The target is a BrnT family toxin from Alphaproteobacteria, or possibly one domain of it, and the binder is a nanobody (VHH).

Target sequence: MDFEWDETKRLKNIKKHALDFIDAVVLFSNPHLTGLAKTIDAEERQLATGMIEDVCVNAVFTMRGSTIRIISMRRARDAEKQRYQKIFSS

Starting nanobody: QVQLQESGGGLVQAGGSLRLSCAASGYTFGILLMGWYRQAPGKEREFVAAIKSSGSTYYADSVKGRFTISRDNAKNTVYLQMNSLKPEDTAVYYCAAFVRGSNVRRYWGQGTQVTVSS

Predicted starting complex, target first:
Amino acid sequence: MDFEWDETKRLKNIKKHALDFIDAVVLFSNPHLTGLAKTIDAEERQLATGMIEDVCVNAVFTMRGSTIRIISMRRARDAEKQRYQKIFSS
Amino acid sequence: QVQLQESGGGLVQAGGSLRLSCAASGYTFGILLMGWYRQAPGKEREFVAAIKSSGSTYYADSVKGRFTISRDNAKNTVYLQMNSLKPEDTAVYYCAAFVRGSNVRRYWGQGTQVTVSS
């Protein structure tokens, strides 16, 4: 599975959140949840919640064919982390 | 364009060790991340370990504490030291590289067989 992103947004995301879009490779390669699909200007956006080592992360993405386009990444909020842990703790 | 050549696979008894190598050539300046995936017969290819060009490492839970990924910057080579091997580790191991171009494209090696006998 290939990835893409806007490089300017990747650099901003590193400065703002200390999260690099290339780390989505790890998030999507491990157990993760996908959330509600939204369509903005014919582009469906999805949310992935997963782990990058010991950090629970949310990634906003869309699909371009089989390519994952990463839009943003941030640390998960407590409620999102608890939902992830409840599903994958058993 | 990046080419990946794996080596180091083979047959080993449970509890043993193997060291895999993956040498990258071609447009290696664009490599953002290299790693290892594995595929057992009838299963999906699964993540094993990865290392960023910065040196940061990531591991699947199933291999943490047993496998160590490392890199030799001068040789553009990554290594997977596999210790305390179990029959469940039997798979074809694939090197992968994620390379910047117009997109971030994933490249695969040809794979190397690792067989762990009980």

Both chains are numbered sequentially, so nanobody positions follow no antibody scheme. The site includes the target's N-terminal strand (Asp2 to Glu4) with Met1 and Trp5 on either side, and the helical residues Glu7 and Arg10. It continues past Asp20, across a helix carrying Ile22, Asp23, Val25, Val26 and Ser29, to Ile52 and Glu53. Every structure and binding outcome here comes from prediction, and none has been measured. Each variant is built on the baseline, the best design so far, and compared with it.

The first variant is R100L, in CDR3. The binder's Arg100 forms a salt bridge with the target's Glu7 while lying near the like charge of Arg10. Our model estimates that the substitution diminishes binding. Leu100 merely rests against Glu7, and although the binder's Leu33 picks up the target's Val25, contacts with Phe3 and Asp2 are lost elsewhere in CDR3. The salt bridge seems to be worth more than relief from the nearby positive charge. The baseline stays.

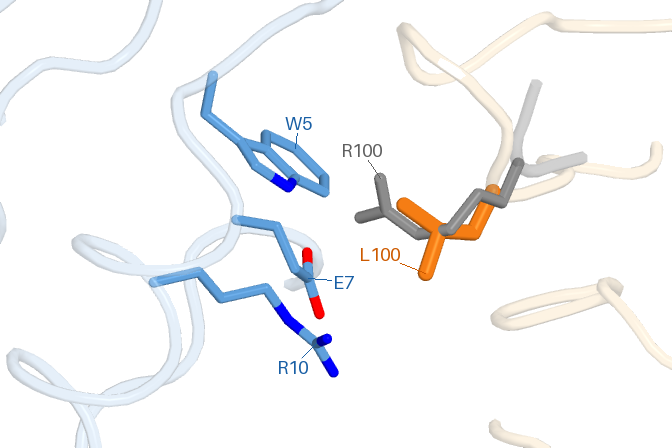
R100L beside the target's Trp5, Glu7 and Arg10, with the old side chain gray, the new one orange and target residues blue. Dashes in these pictures mark polar contacts in a single prediction; the text follows the consensus of the predictions, so the two can differ.

The binder is next altered by R106H, where the CDR3 arginine lies against the target's Met1 and hydrogen bonds to Asp2 through its backbone. Its predicted grip on the target loosens. His106 makes a hydrogen bond to Asp2, but the backbone bond and the Met1 contact are gone. The ring may sit poorly against the end of the target's strand, and it is not kept.

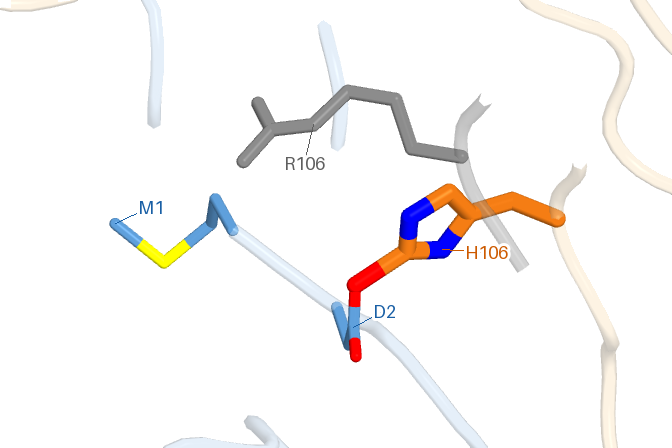
R106H with the target's Met1 and Asp2.

Y58S+F98L changes two aromatic residues. In CDR2, Tyr58 hydrogen bonds to the target's Asp23 and covers Val26, Ile52 and Glu53, while in CDR3 Phe98 touches Phe3 and Val25. The expected effect on affinity is strongly detrimental. The model cannot place this variant with confidence, so there are no new contacts to read. Smaller side chains probably leave both hydrophobic patches underfilled, though their shares of the loss cannot be separated here.

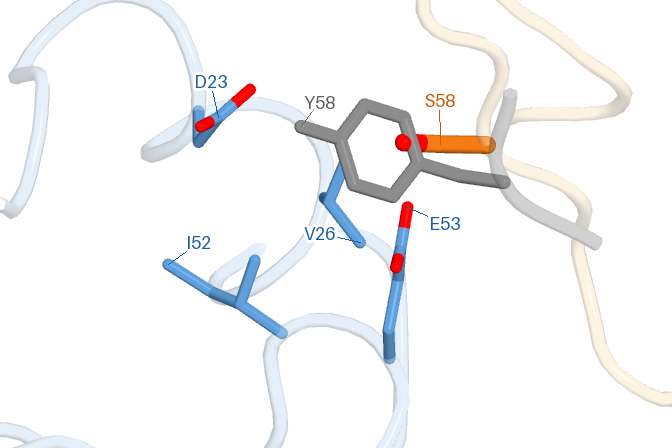
Y58S with the target's Asp23, Val26, Ile52 and Glu53.

V104E+R105F acts on adjacent CDR3 positions. Val104 pairs backbone to backbone with the target's Phe3 and nestles against Phe3 and Trp5, whereas Arg105 only grazes Asp2. Our model estimates that the pair greatly diminishes binding, and it finds no reliable pose. A carboxylate would be an awkward fit between aromatic rings on an acidic stretch of the target, but the change at 105 could also contribute.

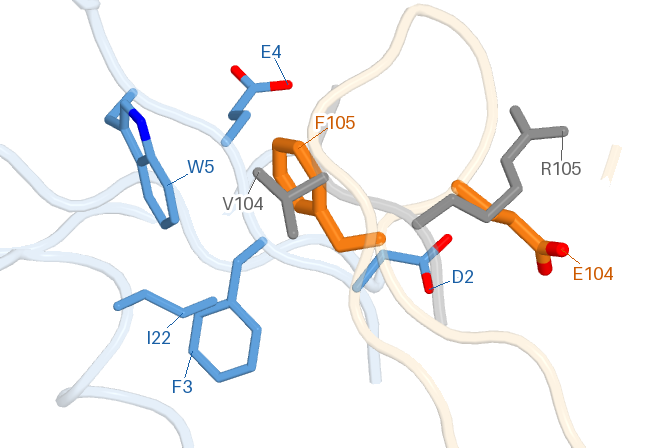
V104E+R105F, laid onto the baseline pose, near the target's Asp2, Phe3, Glu4 and Trp5.

K52F+R100L alters the CDR2 lysine that bridges to the target's Asp20 and Asp23, along with the arginine paired with Glu7. The modelled grip loosens sharply, and no dependable complex emerges. R100L alone costs less and still docks, so the further loss points to position 52. A phenyl ring has no charge to offer the two aspartates.

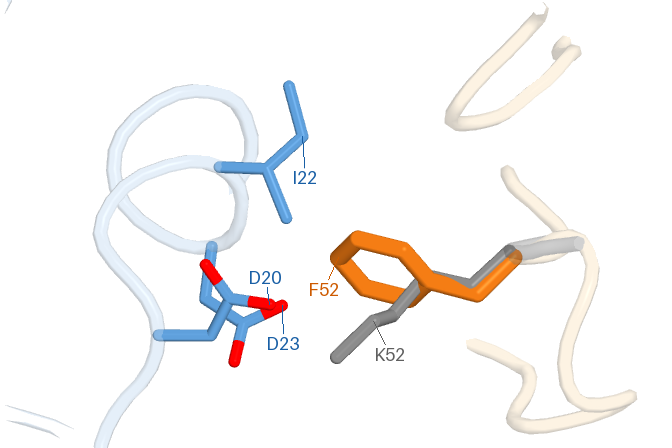
K52F, laid onto the baseline pose, with the target's Asp20, Ile22 and Asp23.

In F98L+N103S, the binder residues replaced are Phe98, on the target's Phe3 and Val25, and Asn103, which touches and hydrogen bonds to Glu4. The expected effect on affinity is detrimental. Leu98 reaches only Val25, and Ser103 has no lasting partner. The binder's Leu33 gains Val25, but Arg106 loses its backbone bond to Asp2, so the shorter side chains may leave CDR3 less well seated. This variant is dropped, but it does dock, which suggests that Y58S matters in the earlier Y58S+F98L result.

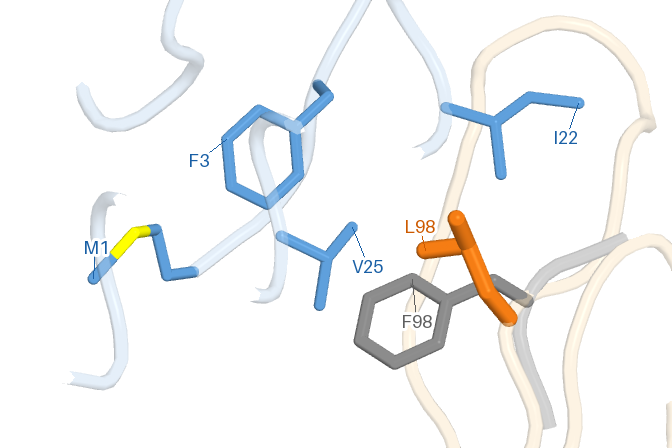
F98L with the target's Met1, Phe3, Ile22 and Val25.

T57S+Y58Q changes Thr57, which just brushes the target's Glu53, and Tyr58, with its bond to Asp23 and its seat on Val26, Ile52 and Glu53. Our model estimates that binding falls steeply, with no trustworthy placement. Glutamine can hydrogen bond but lacks a broad nonpolar face. Since Thr57 makes so little contact, loss of the ring is the likelier cause, though it is not isolated.

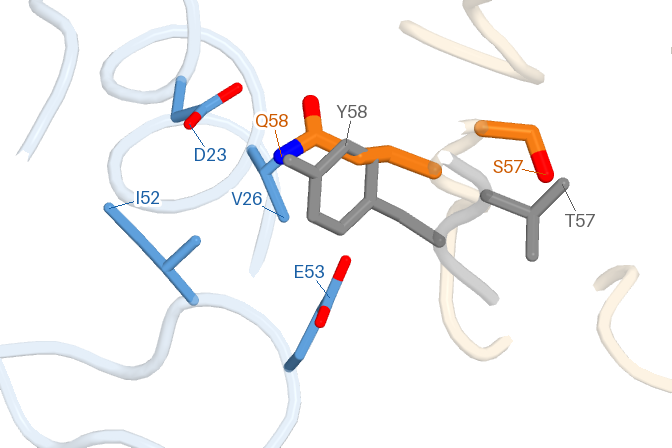
T57S+Y58Q with the target's Asp23, Val26, Ile52 and Glu53.

The binder is altered by L33F, at a CDR1 leucine resting on the target's Ile22. Its predicted grip becomes much looser, and the pose is uncertain. Both side chains are hydrophobic, so shape is the probable issue: the space against this helix may take a leucine but not a larger, rigid ring.

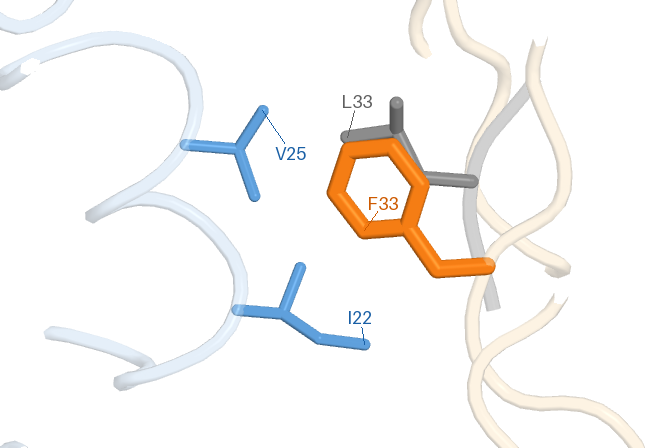
L33F with the target's Ile22 and Val25.

V104W replaces the valine that lies on the target's Phe3 and Trp5 and pairs with the Phe3 backbone. The expected effect on affinity is strongly detrimental, and the model settles on no convincing arrangement. An indole probably needs more room than is available while the two backbones stay close enough to pair.

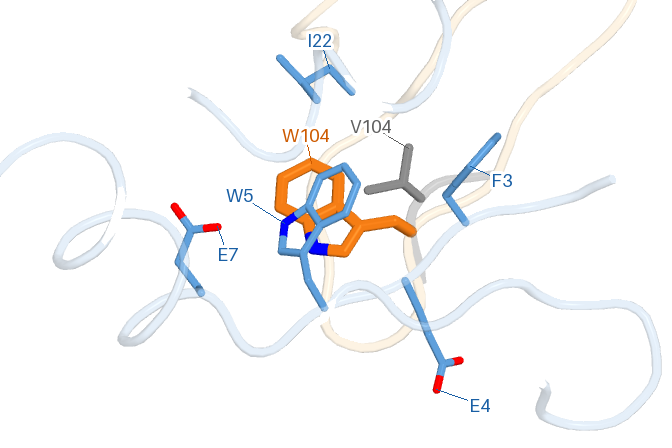
V104W with the target's Phe3, Glu4, Trp5, Glu7 and Ile22.

K52N+V104Y combines a change at the lysine facing the target's Asp20 and Asp23 with another at the valine on Phe3 and Trp5. Our model estimates that it diminishes binding. The nanobody docks differently, with Asn52 only skimming Met1 and Tyr104 lying on Asn30 and Met51 while pairing with the Glu53 backbone. Losing the charge and enlarging position 104 could each disfavor the original arrangement. The baseline is unchanged.

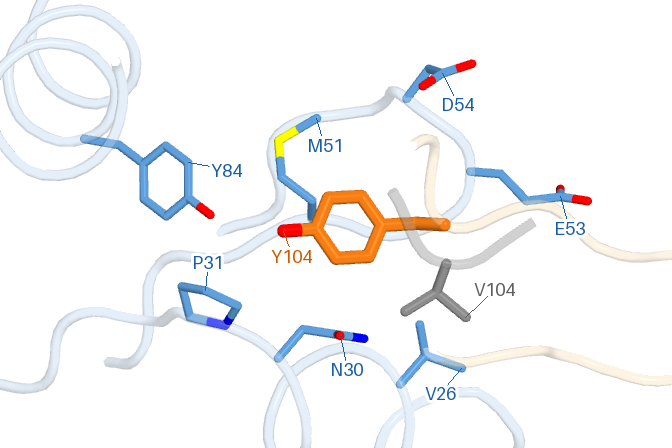
V104Y, with the earlier binder laid onto the variant's pose, near the target's Asn30, Met51 and Glu53.

L32R+R105Q changes Leu32, a CDR1 contact with the target's Ile22, and Arg105, which is in marginal contact with Asp2. The modelled grip is greatly loosened, and no pose is well supported. Arginine at 32 would bring charge onto a hydrophobic spot near the target's Arg10. That is a plausible cause, although R105Q is never tested alone.

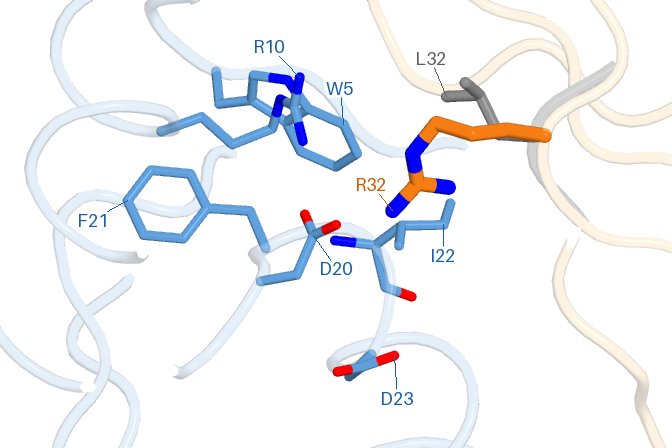
L32R, laid onto the baseline pose, with the target's Trp5, Arg10, Asp20 and Ile22.

R100I+R106Q replaces the arginine bridging to the target's Glu7 and the arginine that meets Met1 and Asp2. The expected effect on affinity is strongly detrimental, leaving no credible pose to inspect. Isoleucine, like leucine, cannot form the salt bridge. The loss exceeds that of R100L, and the difference could come from isoleucine's branched shape, from Gln106 or from both.

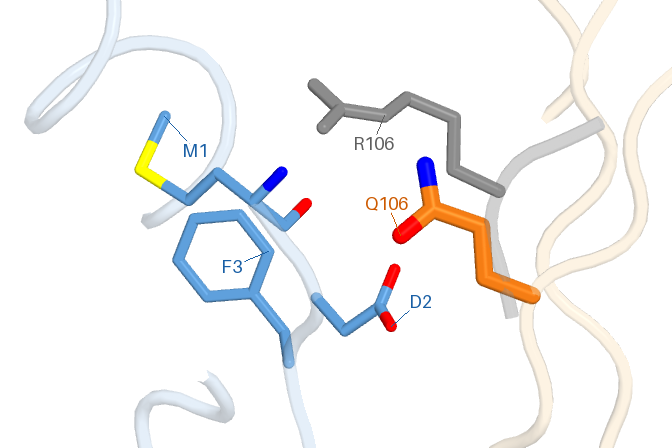
R106Q with the target's Met1, Asp2 and Phe3.

R100K+V104T makes conservative changes to the partner of the target's Glu7 and to the valine on Phe3 and Trp5. Our model estimates that the pair diminishes binding. The nanobody shifts to another pose, in which Lys100 hardly reaches the target's Ser29 and Thr104 sits on Val26 with a backbone bond to Asn30. Keeping the charge at 100 and the size at 104 is not enough. Arginine's reach, valine's wholly nonpolar surface or both may matter, and the baseline retains them.

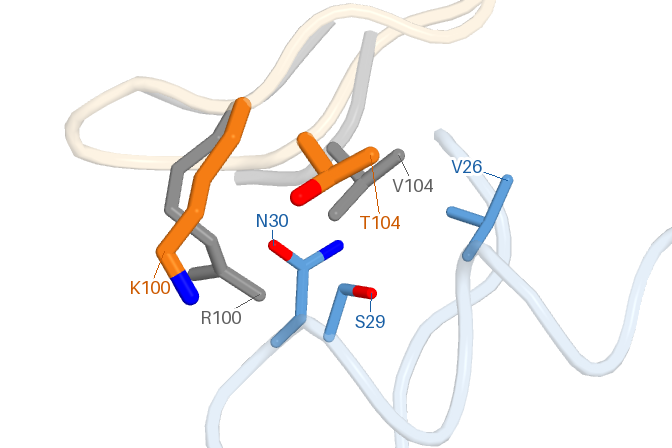
R100K+V104T, with the earlier binder laid onto the variant's pose, near the target's Val26, Ser29 and Asn30.

The binder is altered by Y58F+R106A. Tyr58 bonds to the target's Asp23 and covers Val26, Ile52 and Glu53, and Arg106 touches Met1 and bonds to Asp2 through its backbone. The predicted grip tightens, and this variant becomes the baseline. Phe58 keeps the packing without the hydrogen bond, and Ala106 gives up Met1 but keeps the backbone bond that histidine loses. The binder's framework also gains contacts, with Tyr37 packing against the target's Ser29 and Phe47 against Val26 and Asn30, although Phe98 leaves Phe3. The ring at 58 and the backbone at 106 appear to be the useful parts, but neither substitution can be credited alone.

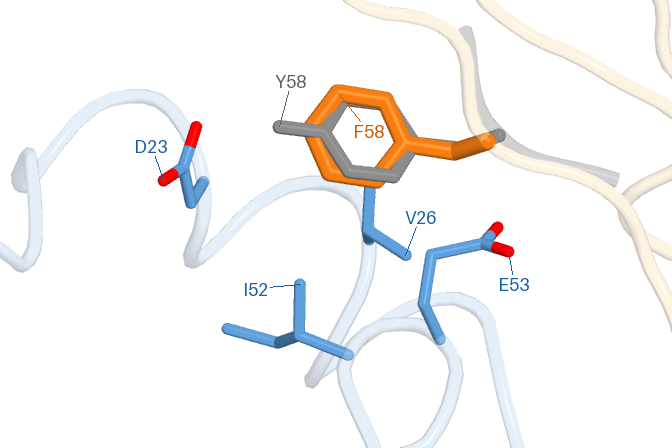
Y58F with the target's Asp23, Val26, Ile52 and Glu53.

F29S+N103M changes the binder's Phe29, which has no consistent target contact, and Asn103, which in this baseline only glances off the target's Phe3, Glu4 and Thr67. The expected effect on affinity is beneficial, and both substitutions are carried forward. The new serine also stays clear of the target, while Met103 lies against Asp2. The longer side chain may add useful surface, but that contact explains little, and an indirect effect of F29S remains possible.

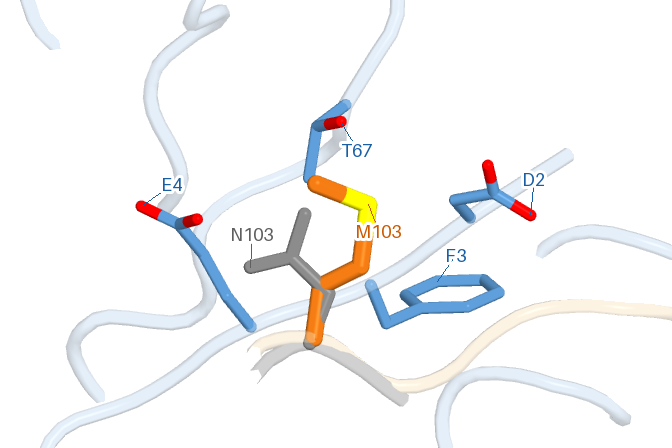
N103M with the target's Asp2, Phe3, Glu4 and Thr67.

F98W changes the CDR3 phenylalanine that now touches only the target's Val25. Our model estimates that it boosts binding, making this the new baseline. Trp98 keeps Val25 and hydrogen bonds to the backbone of Met1, and the binder's Leu33 gains Val25 too. The indole probably suits this spot because it combines a wide hydrophobic face with an NH donor that phenylalanine and leucine lack.

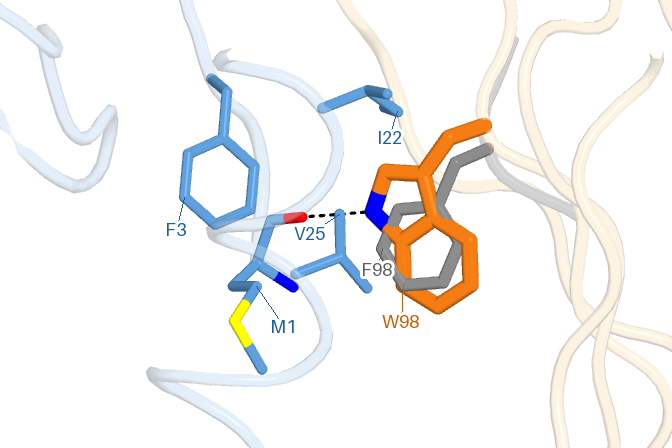
F98W with the target's Met1, Phe3, Ile22 and Val25.

The best design overall is F29S+Y58F+F98W+N103M+R106A. It is predicted to bind far better than the starting nanobody, with a confidently modelled interface.

Final nanobody: QVQLQESGGGLVQAGGSLRLSCAASGYTSGILLMGWYRQAPGKEREFVAAIKSSGSTFYADSVKGRFTISRDNAKNTVYLQMNSLKPEDTAVYYCAAWVRGSMVRAYWGQGTQVTVSS

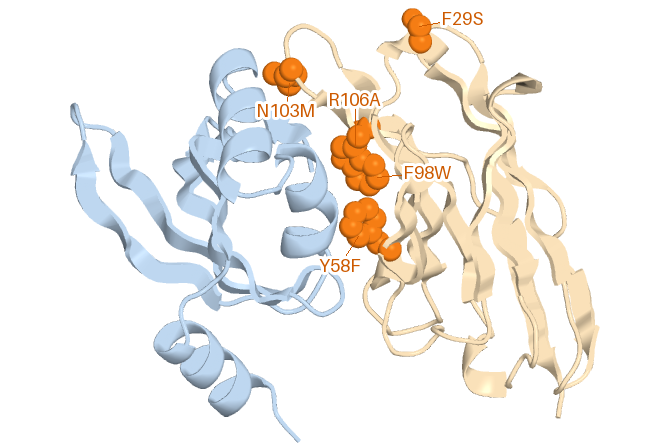
The whole final complex, with the target pale blue, the binder pale orange and side chains that differ from the start as orange spheres.

The predictions favor a binder that covers the target's hydrophobic helix face with closely fitted side chains. That means leucines at binder positions 32 and 33 around Ile22, tryptophan at 98 on Val25, and phenylalanine at 58 over Val26 and Ile52, supported by framework Tyr37 and Phe47 near the target's Ser29. Along the target's N-terminal strand, they favor backbone hydrogen bonds from binder positions 104 and 106, with a compact, nonpolar valine at 104. Alanine is sufficient at 106. Methionine at 103 and serine at 29 are less certain preferences, since they arrive together and neither holds a steady contact in the final model.

The target's acidic residues are best met by positive charge: the binder's Lys52 at Asp20 and Asp23, and Arg100 at Glu7. In the final model, framework Lys64 also pairs with Glu53 and Asp54. The predictions argue against removing the charge at 52 or 100, putting a large ring at 33 or 104, or using histidine at 106. On evidence from combined substitutions only, they also disfavor losing the ring at 58 and introducing charge or polarity at 32 or 104.